Target, a Zn-ribbon domain-containing OB-fold protein from Burkholderiaceae: MFVPREEGVALLTSCCDACGQVFFPRRQQCLKCGGATRDTEVGPAGRLFSFSTVHMPTVHFKPPYSVGLIELDDGLRIFSPISREEGQAFAVGMPMHARPRVLWTDESGEVDGFEFVPA

Starting design, a 92-residue minibinder: NRKRRRRVFDYEDPGGQVLLSVELPDELVELAEEVVERLEEAESDEEIDEIVYQAMRQTLEEHRDDFDPDDIDSYMYFLAGLKVIFLARRRQ

Backbone model:
Amino acid sequence: MFVPREEGVALLTSCCDACGQVFFPRRQQCLKCGGATRDTEVGPAGRLFSFSTVHMPTVHFKPPYSVGLIELDDGLRIFSPISREEGQAFAVGMPMHARPRVLWTDESGEVDGFEFVPA
Amino acid sequence: NRKRRRRVFDYEDPGGQVLLSVELPDELVELAEEVVERLEEAESDEEIDEIVYQAMRQTLEEHRDDFDPDDIDSYMYFLAGLKVIFLARRRQ
Repeated sequence: MFVPREEGVALLTSCCDACGQVFFPRRQQCLKCGGATRDTEVGPAGRLFSFSTVHMPTVHFKPPYSVGLIELDDGLRIFSPISREEGQAFAVGMPMHARPRVLWTDESGEVDGFEFVPA
Repeated sequence: NRKRRRRVFDYEDPGGQVLLSVELPDELVELAEEVVERLEEAESDEEIDEIVYQAMRQTLEEHRDDFDPDDIDSYMYFLAGLKVIFLARRRQ
């Protein structure tokens, strides 16, 4: 789904040859028009389109934790964990940057993923 | 305890992009569908927040012991996703 790059994280996407719709994760057929797709990448830059902080526990995430909808090039929107340093605030429209993150650790080891943070 | 039927529930934006995807027991998918129906009718950010808050609270109070903890975790995360998506839709 993603690969580390020197600049952060590249998200592995598909782009429809006929209509230009972008998909994450990758697909071989366009959901919009049925056409063939080609492999593309997006990120690590994006902007925060929407966010919320969750105050209820899950198995793997101790509250409070934040999540957001990130808008990337060509209108692709992805749902992602987000984090910030103390003293920063999230704001709709702010620049964000994808970076690698260990999402949690369980009996099988570390579960690797990515997050977006203020750029 | 017995074999539970499972299915993938995808939530798409109006343009057909899948924004969230989760595999859950049918019973949790039915709850997710009810939450989506309520969110579609919400008229404010505060209503969206309250609908999702109450769905999360109900899950922890009424359903947590009836399902695999990983399925509860996935469902709770999916509800968080619905919240951010519907807040975003109101700005468009």

The site is a face of target strands bearing the nonpolar Phe49, Phe51, Val54, Val67, Leu69 and Phe79 and the polar Ser50, Ser52 and Arg77, bordered by a loop running from Met56 to Phe61. The binder lays its third helix across this face, sets its second helix against target Met56, and meets the region of target Arg77 with its second strand and the preceding loop. All structures and binding effects are computational predictions, with no experimental measurement behind them. Each variant carries one substitution and is compared with the reference, the best design up to that point, which is initially the starting design.

When binder Arg57 is changed to Tyr, predicted binding stays about the same. Arg57, in the second helix, only grazes target Met56, whereas the tyrosine ring rests against it. Aromatic rings are good partners for methionine, but this contact brings no net gain, and elsewhere binder Tyr77 loses touch with target Phe61. The reference is unchanged.

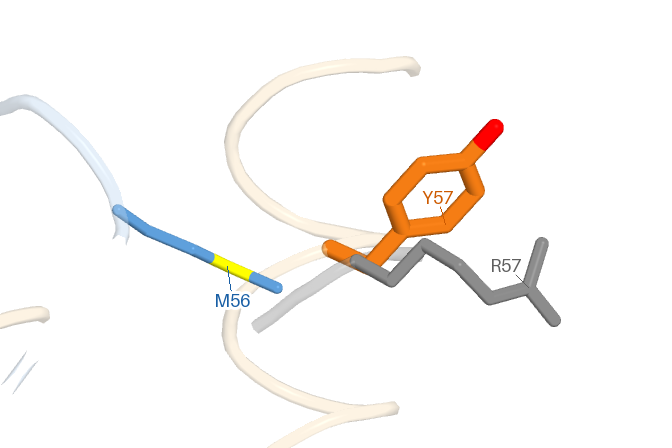
Arg57 to Tyr beside target Met56, with the old side chain in gray, the new one in orange and target residues in blue. Throughout, dashed lines are the polar contacts of just the one model drawn; only those that persist from model to model count as bonds in the text.

The expectation for Arg91 to Glu is that binding remains essentially unchanged. Near the end of the binder's third helix, Arg91 hydrogen bonds to target Ser50 and the backbone of target Phe49, while glutamate makes no persistent contact. These bonds appear to contribute little, perhaps because water can replace them at the interface edge. Arg91 stays.

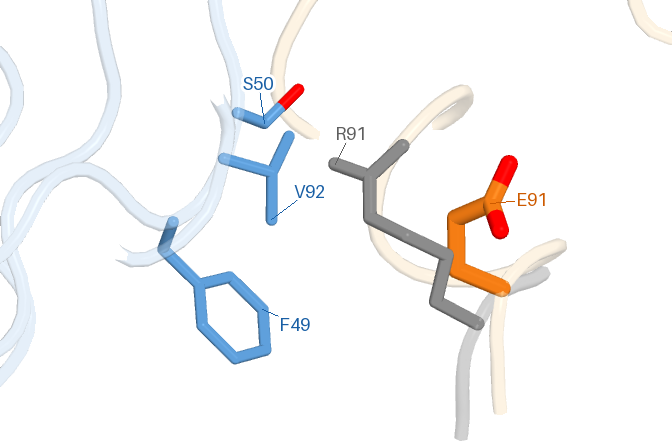
Arg91 to Glu with target Phe49, Ser50 and Val92.

Applied to this binder, Asp73 to Leu is predicted to be detrimental. Asp73, early in the third helix, lies against target Thr58, Val59 and His60 and hydrogen bonds to the backbone of Val59 and His60. A carboxylate suits the backbone NH groups of a loop, and leucine offers them no acceptor. The variant cannot be placed reliably on the target, so this explanation rests on the original contacts alone. The substitution is discarded.

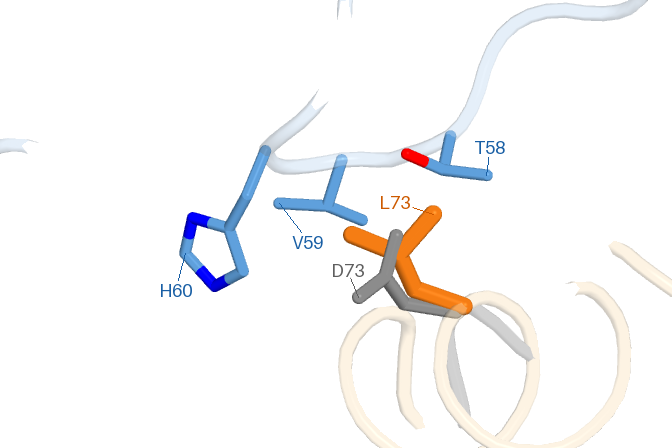
Asp73 to Leu, overlaid on the reference pose, with target Thr58, Val59 and His60.

If Gln17 is changed to His, computed binding stays roughly flat. From its binder loop, Gln17 contacts target Leu76 and hydrogen bonds to the backbone of target Arg77. Histidine instead touches and hydrogen bonds to target Gln21, an exchange of polar partners that appears even in this background. Gln17 is retained.

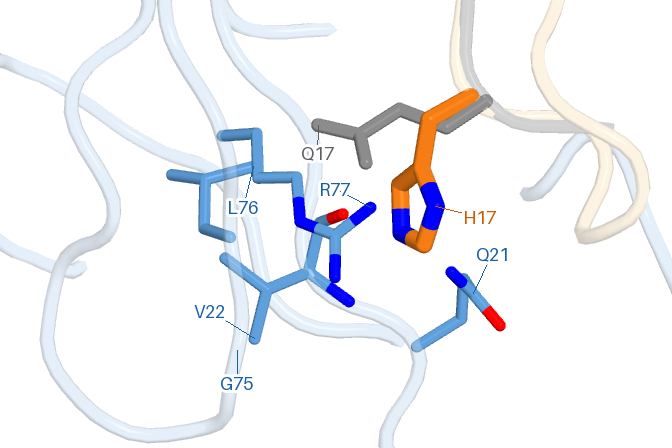
Gln17 to His with target Gln21, Leu76 and Arg77.

For Arg57 to Trp, the prediction is no real difference. Despite its large ring, tryptophan only brushes target Met56, as arginine does. This second-helix position probably has room for bulk without burying much of it, and the reference stands.

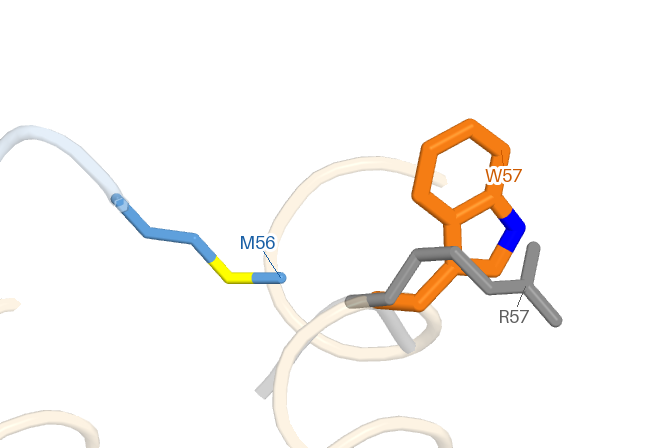
Arg57 to Trp beside target Met56.

Once Lys83 is replaced by Phe, the binder is predicted to hold the target more loosely. Lys83, in the third helix, lies against target Ser52 and hydrogen bonds to it. A rigid ring with no donor is plausibly a poor match for that hydroxyl, although the variant's placement is too uncertain to show what the ring does. Lys83 is kept.

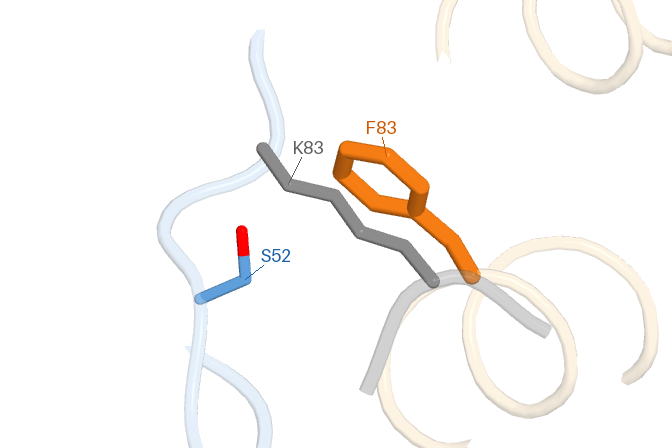
Lys83 to Phe beside target Ser52.

When Arg6 is changed to Tyr, modelled binding strengthens greatly. Neither side chain at this position in the binder's first strand makes a lasting target contact, and the only interface change is that binder Tyr77 leaves target Phe61. The contacts therefore do not explain the gain. One possibility is an effect on the binder's own fold, since tyrosine favors strands and its introduction interrupts a run of positive charges. This variant becomes the reference.

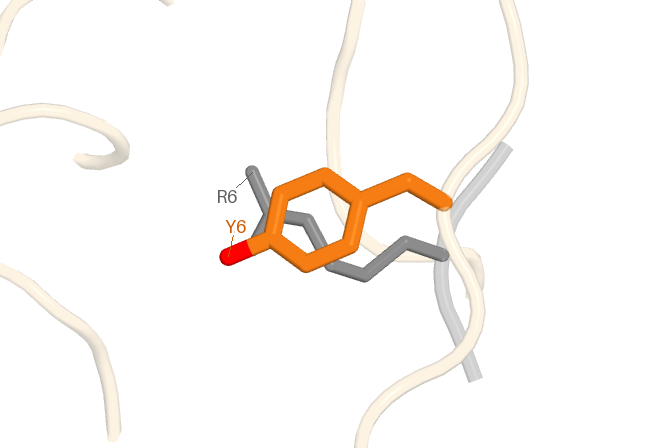
Arg6 to Tyr, with no target residue close enough to be drawn.

With Tyr6 in place, Gln17 to His is expected to weaken binding. The binder's loop residue again trades its hydrogen bond to the backbone of target Arg77 for one to target Gln21, this time staying in contact with target Leu76. Binder Val84 also gains contact with target Gly68 and Leu69. The same hydrogen bond exchange is neutral in the starting design, so it does not readily account for the loss, and the effect seems to depend on background. The reference keeps Gln17.

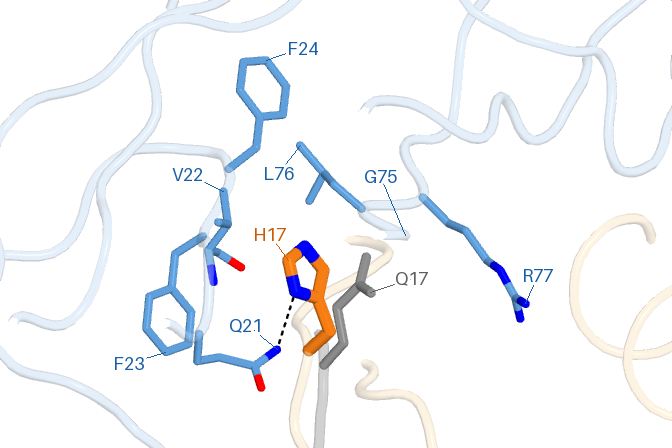
Gln17 to His in the Tyr6 background, with target Gln21, Leu76 and Arg77.

Ala80 to Leu is predicted to be beneficial for binding. In the middle of the binder's third helix, Ala80 scarcely reaches target Val54, Val67 and Phe79, whereas leucine sits firmly against target Val54 and Tyr65. The longer nonpolar side chain probably fills a hydrophobic space that alanine leaves open. Nearby contacts shift as well: binder Met76 meets target Thr58, and the second helix loses contact with target Val54 and Pro57. Leu80 joins Tyr6 in the new reference.

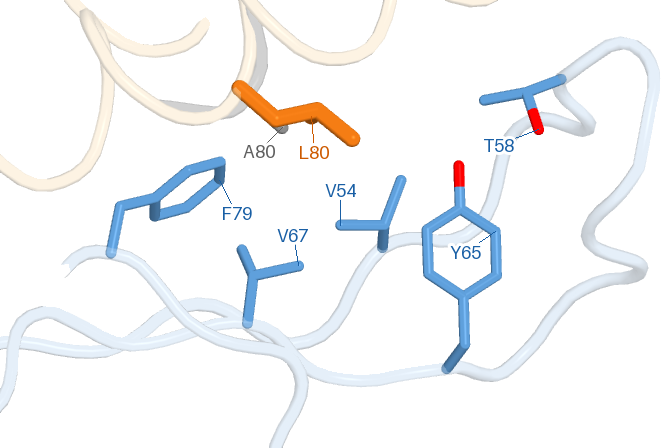
Ala80 to Leu with target Val54, Tyr65, Val67 and Phe79.

If the adjacent Gly81 is changed to Trp, computed binding drops sharply. Glycine makes only glancing contact with target Phe79, while tryptophan presses against target Leu69 and Phe79. However, binder Leu20 loses its contact with that phenylalanine, and binder Gln17 loses its bond to the backbone of target Arg77. The indole is likely too large for this part of the third helix, making its contacts at the expense of the neighboring strand and loop. Gly81 remains.

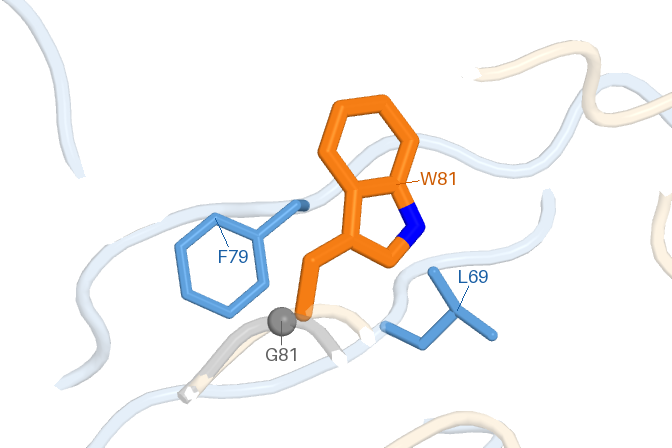
Gly81 to Trp with target Leu69 and Phe79.

For Arg57 to Tyr in the Tyr6 and Leu80 background, the computed result is little difference. Arginine now lies against target Met56, and tyrosine does likewise. Farther away, binder Asp10 forms a salt bridge with target Arg77, while binder Arg7 approaches the like-charged target Arg27. Position 57 again seems indifferent to the choice between arginine and an aromatic ring, and Arg57 stays.

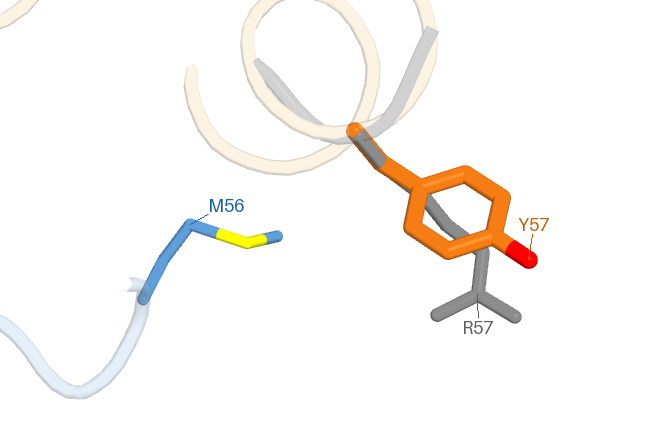
Arg57 to Tyr in the Tyr6 and Leu80 background, beside target Met56.

Once Leu19 is replaced by Thr, the binder is predicted to bind more tightly. Leu19, in the second strand, leans on target Arg77, whereas threonine lightly touches target Phe23, Phe24 and Leu31. Around it, binder Asp10 gains a salt bridge with target Arg27, and the backbone of binder Gly16 hydrogen bonds to target Gln21. Binder Gln17 moves its hydrogen bond from the backbone of target Arg77 to that of Gly75. The smaller, strand-favoring residue may let this segment settle into a better polar arrangement. Thr19 is carried forward with Tyr6 and Leu80.

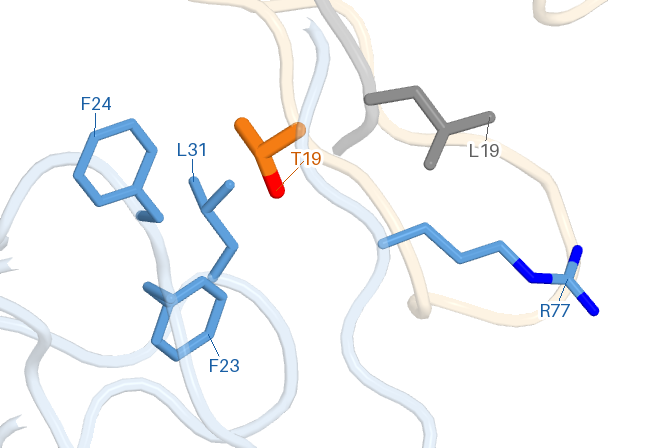
Leu19 to Thr with target Phe23, Phe24, Leu31 and Arg77.

When Glu12 is changed to Val, modelled binding persists at about the same level. Glu12, in the binder's first strand, hydrogen bonds to target Gln21, while valine only skims target Leu31. Binder Gln92 also loses contact with target Phe49. The glutamate's bond appears dispensable, but valine offers no advantage and is not adopted.

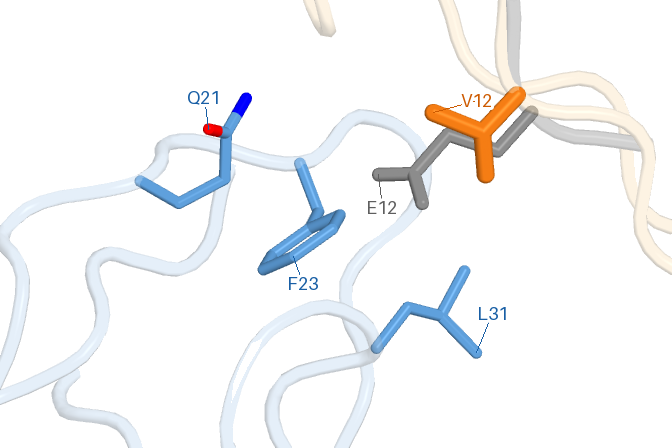
Glu12 to Val with target Gln21, Phe23 and Leu31.

Val36 to Arg is expected to leave binding largely as it is. The position lies in the binder's first helix, where neither residue engages the target, so the added charge has no target partner. Binder Val18 loses contact with target Leu69 at no evident cost. The reference is unchanged.

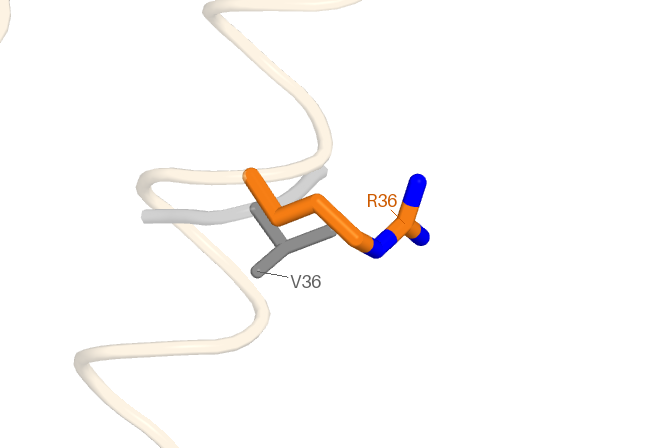
Val36 to Arg, with no target residue near enough to be shown.

Applied to the current reference, Asp73 to Val is predicted to be strongly detrimental. Here the binder's aspartate hydrogen bonds to target Thr58 and to the backbone of target Val59 and His60. Valine still touches Val59 and His60 and also reaches target Trp104, but its side chain forms no hydrogen bonds. Together with the leucine variant, this suggests that nonpolar contact cannot replace polar recognition of the loop. Valine's low helix propensity may add to the cost. Asp73 is retained.

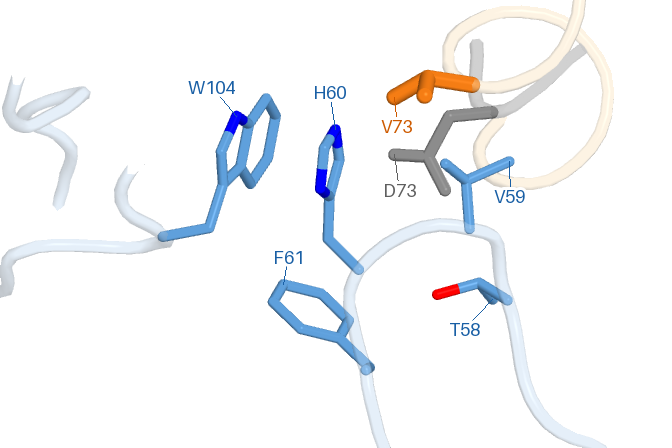
Asp73 to Val with target Thr58, Val59, His60 and Trp104.

If Pro69 is changed to Ile, computed binding holds roughly level. At the start of the binder's third helix, proline is only just in reach of target Val59, and isoleucine makes fuller contact. Binder Asp73 meanwhile loses its hydrogen bond to the backbone of that valine, so the effects may cancel. Pro69 stays.

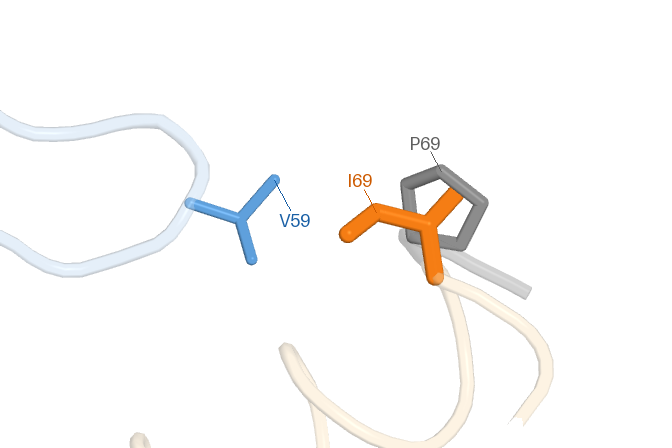
Pro69 to Ile beside target Val59.

For Leu80 to Glu, the prediction is much weaker binding. The binder's leucine now nestles among target Val54, Tyr65 and Val67, and glutamate keeps only Val54. Binder Ile72 also loses contact with target Val59. A carboxylate in this hydrophobic patch would shed water without finding a compensating charge, which fits the earlier advantage of leucine over alanine. Leu80 is kept.

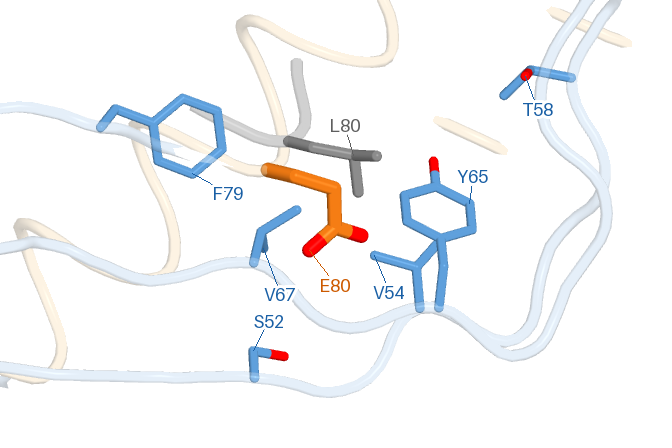
Leu80 to Glu with target Val54, Tyr65, Val67 and Phe79.

The best design overall carries Arg6 to Tyr, Leu19 to Thr and Ala80 to Leu. It is predicted to bind far better than the starting design, and its interface is modelled with confidence.

Final design: NRKRRYRVFDYEDPGGQVTLSVELPDELVELAEEVVERLEEAESDEEIDEIVYQAMRQTLEEHRDDFDPDDIDSYMYFLLGLKVIFLARRRQ

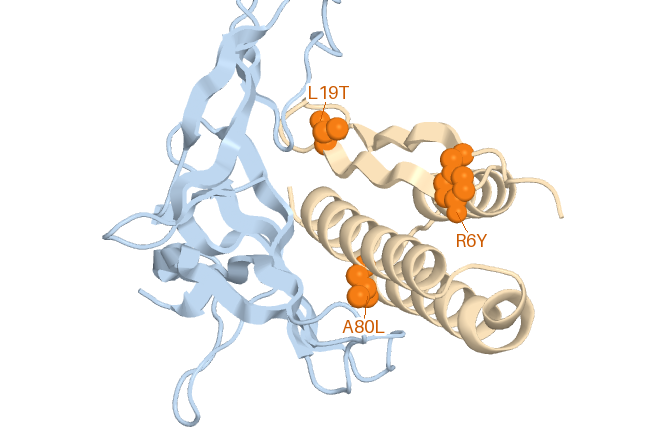
The final complex, with the target in pale blue, the binder in pale orange and the side chains that differ from the start as orange spheres.

The predictions favor a binder whose third helix pairs nonpolar packing on the target's strands with specific polar contacts. Binder position 80 calls for a hydrophobic side chain such as leucine against target Val54, Tyr65 and Val67. Position 73 favors aspartate, which hydrogen bonds to the target loop from Thr58 to His60. Position 83 prefers lysine to phenylalanine beside target Ser52, and position 81 prefers glycine to tryptophan beside target Phe79. Binder Leu20, Tyr77, Val84, Ile85 and Ala88 complete the nonpolar cover over target Phe49, Phe51, Leu69 and Phe79, although none is tested by substitution.

Outside that helix, the predictions favor the small, polar threonine at binder position 19, glutamine as the safer choice at 17, and tyrosine at 6, whose large benefit arises without direct target contact. Binder positions 12, 36, 57, 69 and 91 tolerate the substitutions tried. The changes to avoid are a negative charge in the hydrophobic patch at 80, a nonpolar side chain in place of the hydrogen bonding one at 73 or 83, and a bulky ring at 81, where added contact comes with much weaker predicted binding.